# Antibody substitutions against a MerR family regulator

Our target is a MerR family transcriptional regulator from Burkholderiales.

Target sequence: MSTHFYTPPDVLEAQALSLEELARACRMDSHWVIERVSTGILQCDAGCDAQNLSAHTSWRFSTHTVIRARRIADLERIFDADPQLAALTADLMEEVRQLRKQIKA

Starting antibody Fv, each chain numbered sequentially: VH: QVQLQQSGAEVKKPGSSVKVSCKASGGSSRIGSISWVRQAPGQGLEWMGGIMHLLDRENYAQKFQGRVTITADESTSTAYMELSSLRSEDTAVYYCAQIDDKDNIFAYWGKGTLVTVSS VL: SYVLTQPPSASGTPGQRVAISCSGSNSSLGGASLHWYQQLPGAAPKLLIYSSTNRASGVPDRFSGSNSGTSASLAISRLQSEDEADYYCAAYDKILIIGVFGGGTKVTVL

Predicted starting complex, target first:
């Protein structure tokens, strides 16, 4: 009796975006997205093979990642923010939004 | 290219309120940062206030503080300006303008909404 | 509070050069940060020159801008009848969320 190894595929939301779609939603080029994924600022949510860096045509991004990426892109563009600072700021903004929902609910 | 569609002309009585809408389409279709600017007949442009939706911040010109409220709904890409306690001198064309925050400019303009305040 | 001052009018004949000044009320904002908007009769304003010297997309090269100190200048060379419009200098501050317009200059083509 051997138990294998098979892991279910990742499941994406119905509105997952490709690399090119995410770049367009951020008003950035695809290189911007690739670079932010490679540095860990953005997470590729599916289709991401760590062993095949050139397979980014299969990359997919969840709605949460899309919203966060757009905020990061806006912060970088508007304030000339360092990418790490933009990512930190976007995460703080999301936390503030969540706390405000709790107060008003 | 971004296009801003404003709600239609309105006729109002003194003391009432008006709410003008501004819907963004084209380009990214995000509402972003919006200012409201009015122009009375034969007069110049007058900045009323604006909203920076990214940071959930707004500000108003001192002249309008307490009478104007600017809001935005990102899900519909629509901004709103509500002006209360209307007077005859509030008769004007009301423009929305989308801000390009990077360059600090009023980049795209709606066609304007005529609000007439009369008895 | 910050004020932008323009002459109320300027005029020229076709082919001439017309220049419009815009002066800021203090040194808190330099002339390089001023913008120019054109408003044709019956139309919404549109961006003409941004950051005092940069032409917006589609703006003819006979429109030019310059700055010095707290002031900016818009020049229209080879004046044409379609240049008859109101011209506004303006500023915006994304940190404070504050906009300011000058009083506007009516350009008449004689």
């Amino acid at each position: 009796m051997s138990t294998h190894f098979y892991t279910p595929p990742d499941v994406l939301e119905a509105q997952a975006l490709s690399l090119e779609e995410l770049a367009r939603a951020c008003r950035m080029d695809s290189h911007w997205v690739i670079e932010r994924v490679s540095t860990g600022i953005l997470q590729c949510d599916a289709g991401c093979d760590a062993q095949n860096l050139s397979a980014h045509t299969s990359w997919r991004f969840s709605t949460h990642t899309v919203i966060r990426a757009r905020r990061i892109a806006d912060l970088e563009r508007i304030f000339d923010a360092d990418p790490q600072l933009a990512a930190l700021t976007a995460d703080l903004m999301e936390e503030v939004r969540q706390l405000r929902k709790q107060i008003k609910a | 290219q971004v296009q801003l569609q404003q709600s239609g002309a309105e006729v109002k009585k003194p003391g009432s309120s008006v709410k003008v809408s501004c819907k963004a389409s084209g380009g990214s279709s995000r509402i972003g940062s919006i200012s409201w600017v009015r122009q009375a007949p034969g007069q110049g442009l007058e900045w009323m206030g604006g909203i920076m939706h990214l940071l959930d911040r707004e500000n108003y010109a001192q002249k309008f503080q307490g009478r104007v409220t600017i809001t935005a709904d990102e899900s519909t890409s629509t901004a709103y300006m509500e002006l209360s306690s209307l007077r005859s001198e509030d008769t004007a064309v009301y423009y929305c303008a989308q801000i390009d925050d990077k360059d600090n400019i009023f980049a795209y303009w709606g066609k304007g909404t005529l609000v007439t305040v009369s008895s | 509070s910050y004020v932008l001052t323009q002459p109320p009018s300027a005029s020229g004949t076709p082919g001439q050069r017309v220049a419009i000044s815009c002066s800021g009320s203090n040194s808190s904002l330099g002339g390089a940060s001023l913008h120019w908007y054109q408003q044709l009769p019956g139309a919404a304003p549109k961006l003409l020159i941004y950051s005092s010297t940069n032409r917006a997309s589609g703006v003819p090269d006979r429109f030019s801008g310059s700055n010095s100190g707290t002031s900016a200048s818009l020049a229209i060379s080879r004046l044409q009848s379609e240049d008859e419009a109101d011209y506004y200098c303006a500023a915006y501050d994304k940190i404070l969320i504050i906009g300011v317009f000058g009083g506007g200059t009516k350009v008449t083509v004689l």

Every structure and outcome here comes from computational prediction, and none has been confirmed by experiment.

## Heavy L54R/D101V/K102N and light K94Y

We begin with heavy L54R/D101V/K102N and light K94Y. Heavy L54 nestles among target R71, D74, L75 and M93, and heavy K102 forms a salt bridge with target D80. Heavy D101 and light K94 touch target I78, with the lysine also hydrogen-bonding to its backbone.

This design ranks lower than the start, which remains our working design. No reliable binding arrangement emerges, perhaps because hydrophobic and polar contacts are disturbed together.

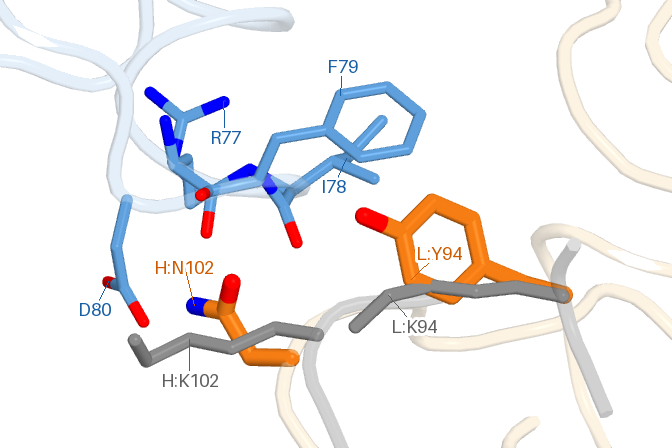
Heavy K102N and light K94Y, overlaid on the earlier pose near target R77, I78, F79 and D80, with old side chains gray, new ones orange and the target blue. Each close-up shows one of several predicted models, with close polar atoms joined by dashes; the text counts only contacts that most of the models share.

## Heavy R30Y/L54A/D101N

Next comes heavy R30Y/L54A/D101N. Heavy R30, in CDR-H1, pairs with target D74 and touches R70, but sits near the like charges of target R27, R70 and R77. The other two contact target L75 and I78, among others.

The modelled interaction gets weaker, and the antibody's placement is uncertain. Alanine may leave too little to fill the leucine's niche.

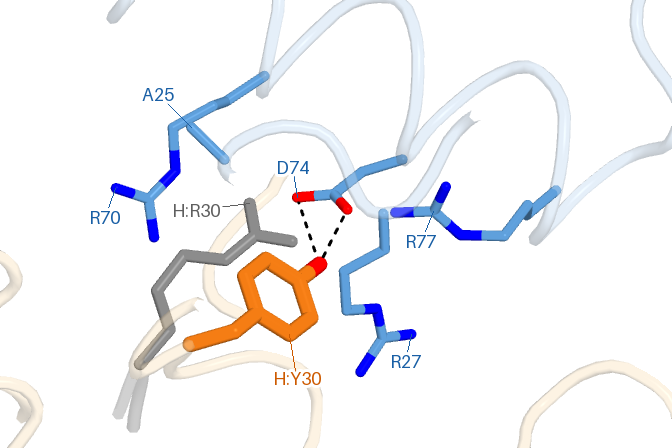
Heavy R30Y near target R27, R70, D74 and R77.

## Heavy R30K/L54E/L55F and light I95P

Now consider heavy R30K/L54E/L55F with light I95P. Besides positions 30 and 54, this changes two hydrophobic residues: heavy L55 lies against target F79 and M93, and light I95 against F79.

It ranks lower, with no dependable pose. Glutamate plausibly suits neither the hydrophobic target L75 nor the acidic D74.

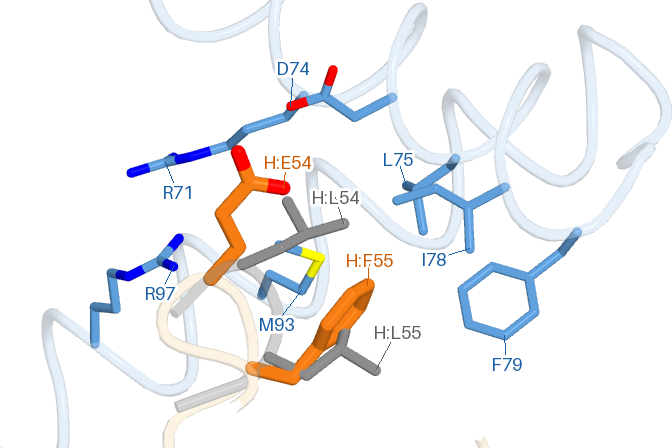
Heavy L55F/L54E, overlaid on the earlier pose near target D74, L75, F79 and M93.

## Heavy R30N/L54V

Heavy R30N/L54V neutralizes the partner of target D74 and shortens the side chain beside target L75.

We get a weaker modelled interaction and no trustworthy contacts to explain it.

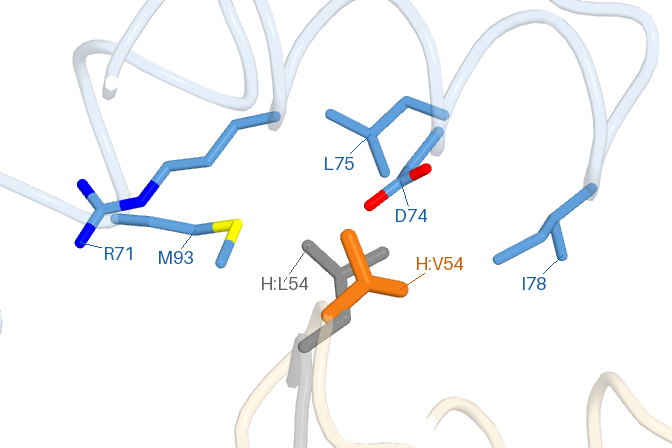
Heavy L54V near target R71, D74, L75 and M93.

## Heavy R30Q/H53E/L55F

Take heavy R30Q/H53E/L55F. The arginine sits among target arginines, the histidine has no consistent contact, and the leucine touches target F79 and M93.

This ranks higher and becomes the working design. Heavy Q30 hydrogen-bonds to target R27 and still touches R70, heavy E53 grazes target R97, and heavy F55 additionally reaches target L75. Heavy M52 loses target F79, and light K94 loses its bond to the target I78 backbone. Less charge repulsion and fuller packing may outweigh those losses, though no substitution is isolated.

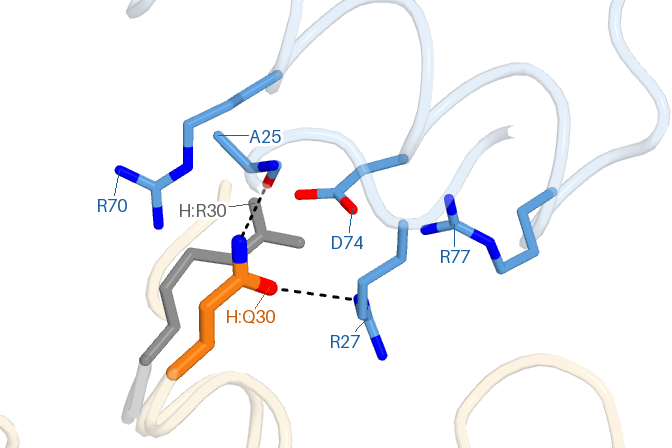
Heavy R30Q near target R27, R70, D74 and R77.

## Heavy S28R/L54P/F55Y

From there we try heavy S28R/L54P/F55Y. Heavy S28 touches target R27, and heavy F55 covers target L75, F79 and M93. Heavy L54 now also has a backbone hydrogen bond to target R97.

The design ranks far lower and cannot be placed reliably. Arginine could repel target R27, while proline could distort CDR-H2.

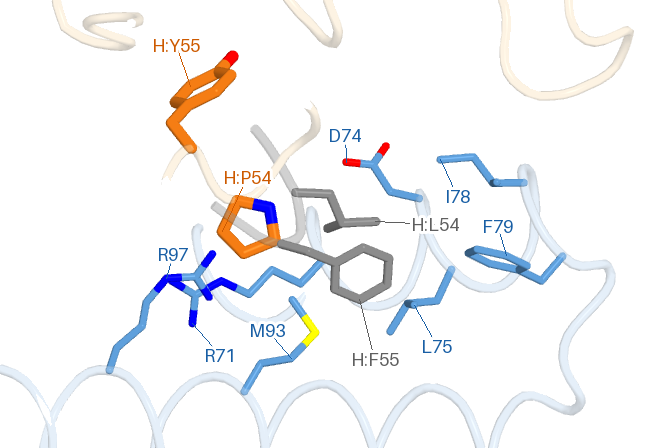
Heavy L54P/F55Y, overlaid on the earlier pose near target L75, F79, M93 and R97.

## Heavy S28N/L54Y/D101E/K102Y

Heavy S28N/L54Y/D101E/K102Y spans all three heavy CDRs, changing residues that meet target R27, L75, I78 and D80, respectively.

The modelled interaction gets much weaker, with no clear pose. Tyrosine may overfill the niche at 54, but the other substitutions could matter equally.

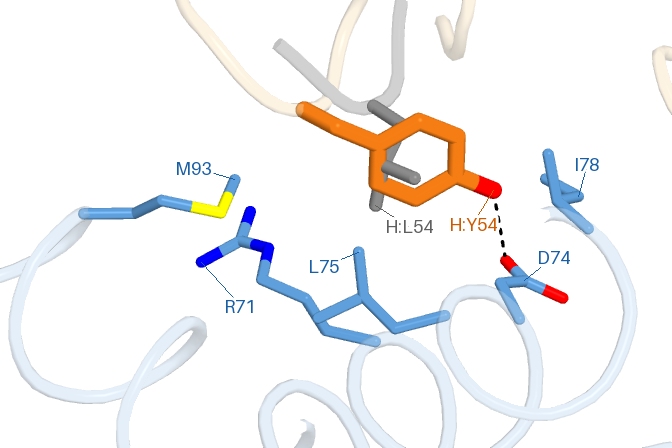
Heavy L54Y near target R71, D74, L75 and M93.

## Heavy Q30N/L54V

Heavy Q30N/L54V shortens the glutamine bonded to target R27 and the leucine beside target L75 and M93.

It ranks far lower, and its placement is unresolved. Shorter side chains may fit poorly while the rest of the interface stays unchanged.

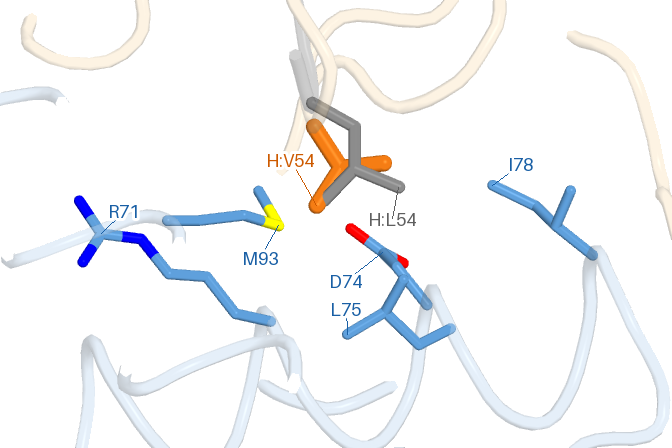
Heavy L54V near target R71, D74, L75 and M93.

## Heavy Q30N/L54V/F55V/K102R

Now we have heavy Q30N/L54V/F55V/K102R. That same pair is joined by substitutions at heavy F55, against target L75, F79 and M93, and heavy K102, paired with target D80.

The modelled interaction gets stronger, making this our working design. Heavy V54 keeps target R71, D74, L75 and the backbone bond to R97, while heavy N30 and V55 make only glancing contacts. Heavy R102 lies along target R77 despite their like charges and hydrogen-bonds to the target R27 backbone.

Elsewhere, heavy E53 and framework residue heavy E74 gain salt bridges to target R97 and R71, respectively. Heavy M52 regains target F79 as light K94 loses it. Only F55V/K102R separates this from the previous design, so one or both probably let the antibody settle differently. Context matters.

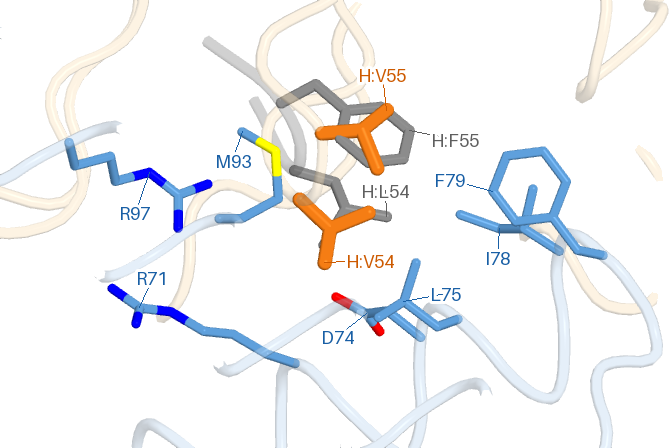
Heavy L54V/F55V near target R71, L75, M93 and R97.

## Heavy S33G/E53I/I99R

We turn to heavy S33G/E53I/I99R. The serine brushes target I78, the glutamate engages target R97 through both charge and backbone, and the isoleucine has no regular target contact.

Here the design ranks far lower, without a credible pose. Removing a salt bridge and adding positive charge probably suits this arginine-rich surface poorly.

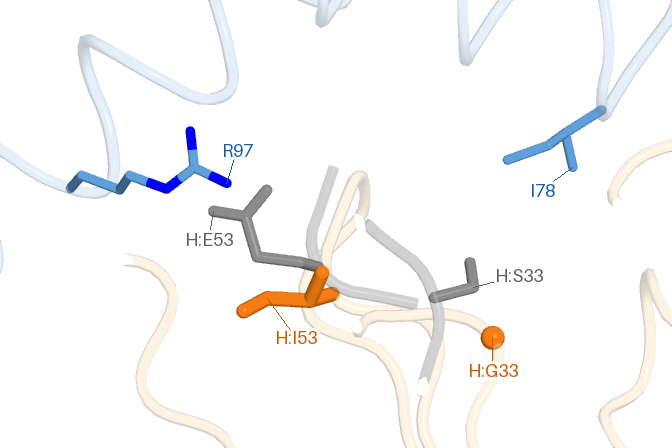
Heavy E53I/S33G near target I78 and R97.

## Heavy N104G/I105Y

Heavy N104G/I105Y changes two CDR-H3 residues, neither in steady contact with the target.

It ranks higher, and we carry both substitutions forward. The new residues make no steady contact either, but heavy S28 gains contact with target R27, and light K94 recovers its bond to the target I78 backbone. The benefit is presumably indirect, perhaps through loop shape.

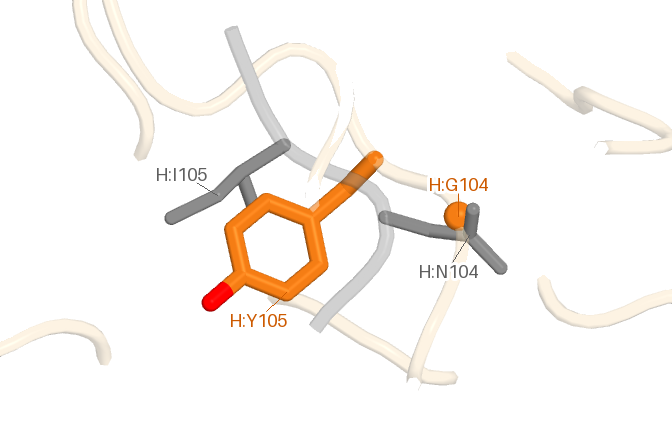
Heavy N104G/I105Y, with no target residue close enough to draw.

## Heavy S28E/N30Q/M52F/D56W

Next is heavy S28E/N30Q/M52F/D56W. Heavy S28 hydrogen-bonds to target R27 and R70, and heavy N30 to target D74. Heavy M52 touches target I78 and F79, while heavy D56 forms salt bridges with target R97 and R100.

The modelled interaction weakens sharply, leaving the pose in doubt. Tryptophan cannot replace those salt bridges, and the larger side chains may crowd the interface.

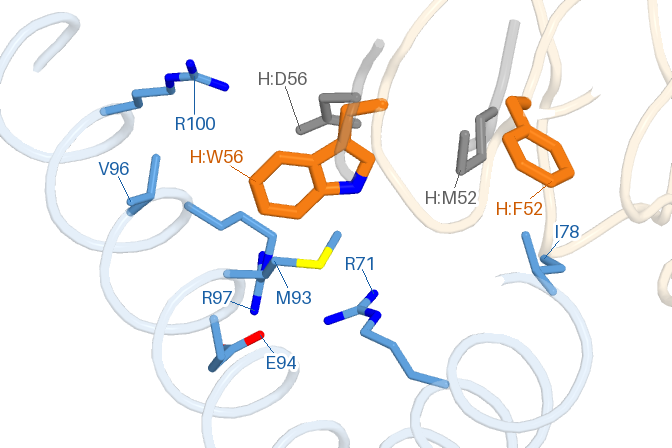
Heavy D56W/M52F near target I78, M93, R97 and R100.

## Heavy D101Y and light K94I

Consider heavy D101Y with light K94I. The aspartate now forms salt bridges with target R27 and R77, despite lying near target D74. The lysine hydrogen-bonds to the backbone of target R77 and I78.

This ranks far lower, with no reliable docking. Losing both charged groups is a likely reason.

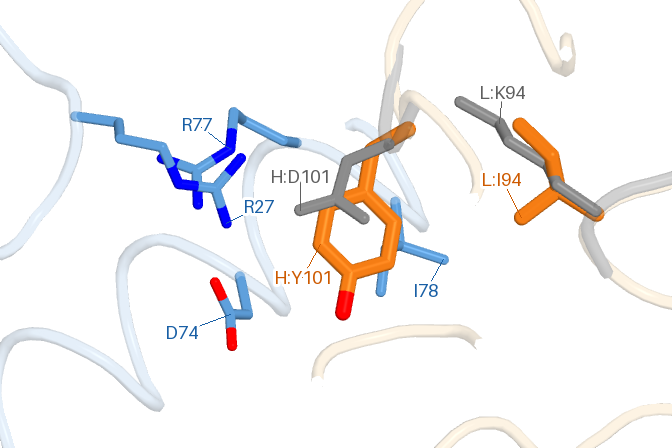
Heavy D101Y and light K94I, overlaid on the earlier pose near target R27, D74, R77 and I78.

## Heavy D101W and light K94A

Heavy D101W with light K94A puts a larger ring and a smaller side chain at those positions, both of which also touch target I78.

Again the modelled interaction is much weaker and the placement unclear. Hydrophobic replacements seem unable to stand in for this polar pair, though neither position is tested alone.

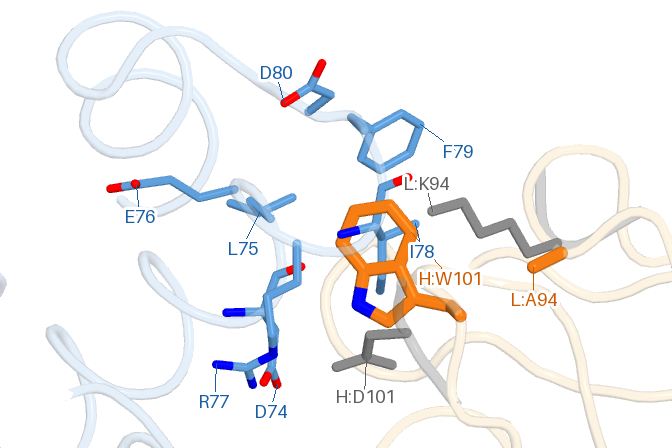
Heavy D101W and light K94A, overlaid on the earlier pose near target R77, I78 and F79.

## Heavy S29P/N30H and light K94H/I95L

We move to heavy S29P/N30H with light K94H/I95L. Heavy S29 grazes target R70, and heavy N30 touches R70 and bonds to target D74. Light K94 holds the target R77 and I78 backbone, and light I95 touches target I78 and F79.

The design ranks far lower. Heavy P29 gains a backbone bond to target R70, and heavy H30 keeps the asparagine's contacts. But light H94 loses the hydrogen bonds, light L95 loses target I78, and heavy S28 slips off target R27. Those losses probably dominate.

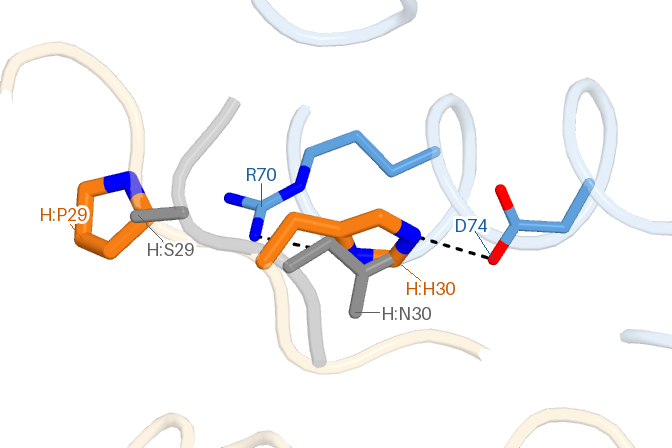
Heavy N30H/S29P near target R70 and D74.

## Heavy N30W/S33Y and light K94M/I95V

Heavy N30W/S33Y with light K94M/I95V changes the asparagine bonded to target D74 and three residues around target I78.

We see a much weaker modelled interaction and no settled pose. The rings may be too bulky, and methionine cannot make lysine's hydrogen bonds.

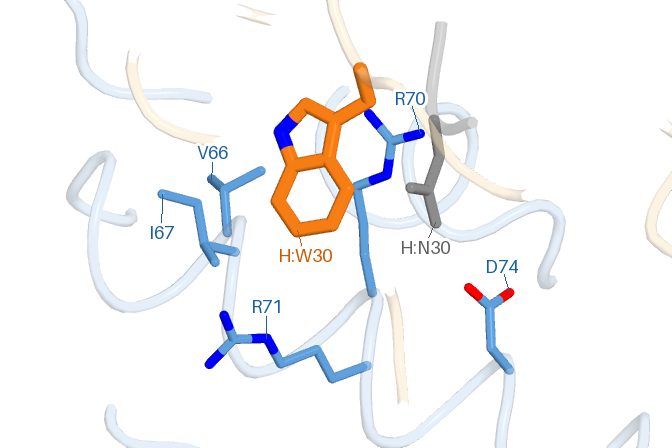
Heavy N30W near target R70, R71 and D74.

## Heavy S28I/V54Y

In heavy S28I/V54Y, the original serine touches target A25 and bonds to R27 and R70, while the valine sits against target R71, D74 and L75.

It ranks far lower and has no dependable placement. Both sites may lack room, and isoleucine also removes the serine's hydroxyl.

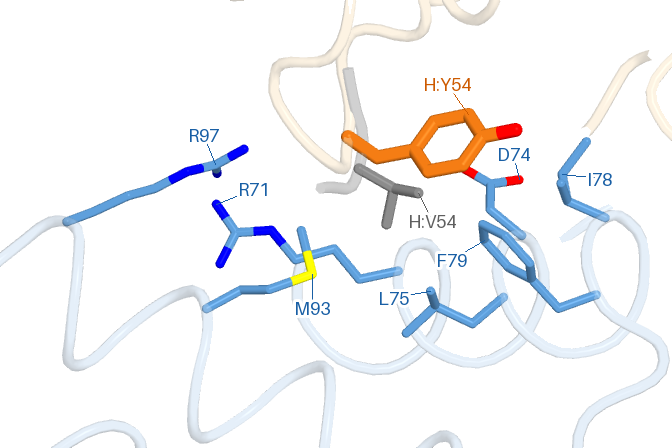
Heavy V54Y near target R71, D74, L75 and M93.

## The resulting design

The best design carries heavy R30N/H53E/L54V/L55V/K102R/N104G/I105Y. It ranks far higher than the start, and its interface is predicted with moderate confidence.

Final sequences: VH: QVQLQQSGAEVKKPGSSVKVSCKASGGSSNIGSISWVRQAPGQGLEWMGGIMEVVDRENYAQKFQGRVTITADESTSTAYMELSSLRSEDTAVYYCAQIDDRDGYFAYWGKGTLVTVSS VL: SYVLTQPPSASGTPGQRVAISCSGSNSSLGGASLHWYQQLPGAAPKLLIYSSTNRASGVPDRFSGSNSGTSASLAISRLQSEDEADYYCAAYDKILIIGVFGGGTKVTVL

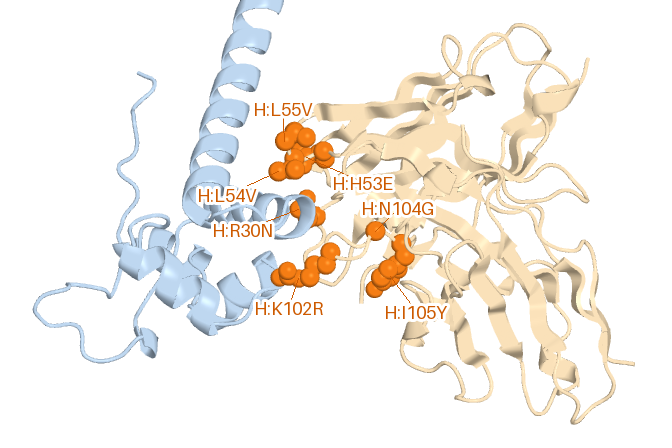
The whole complex, with the target pale blue, the antibody pale orange and side chains that differ from the start as orange spheres.

## What this target wants

The predictions favor acidic side chains facing the target's arginines: heavy E53 and D56 at R97, D56 also at R100, heavy E74 at R71, and heavy D101 at R27 and R77. Small polar residues, heavy S28 and N30, suit the area around target R27, R70 and D74.

Target L75, I78, F79 and M93 favor modest hydrophobic partners, supplied by heavy M52, V54 and V55 and light I95. The valines help only as part of a combination that includes heavy R102. Light K94 reaches the target R77 and I78 backbone, and heavy G104/Y105 appears to help indirectly.

The predictions argue against bulky or charged residues at heavy 54, large rings at heavy 30, and hydrophobic replacements for heavy E53, D56, D101 or light K94. Every design changes several residues at once, so these preferences remain inferences from combinations.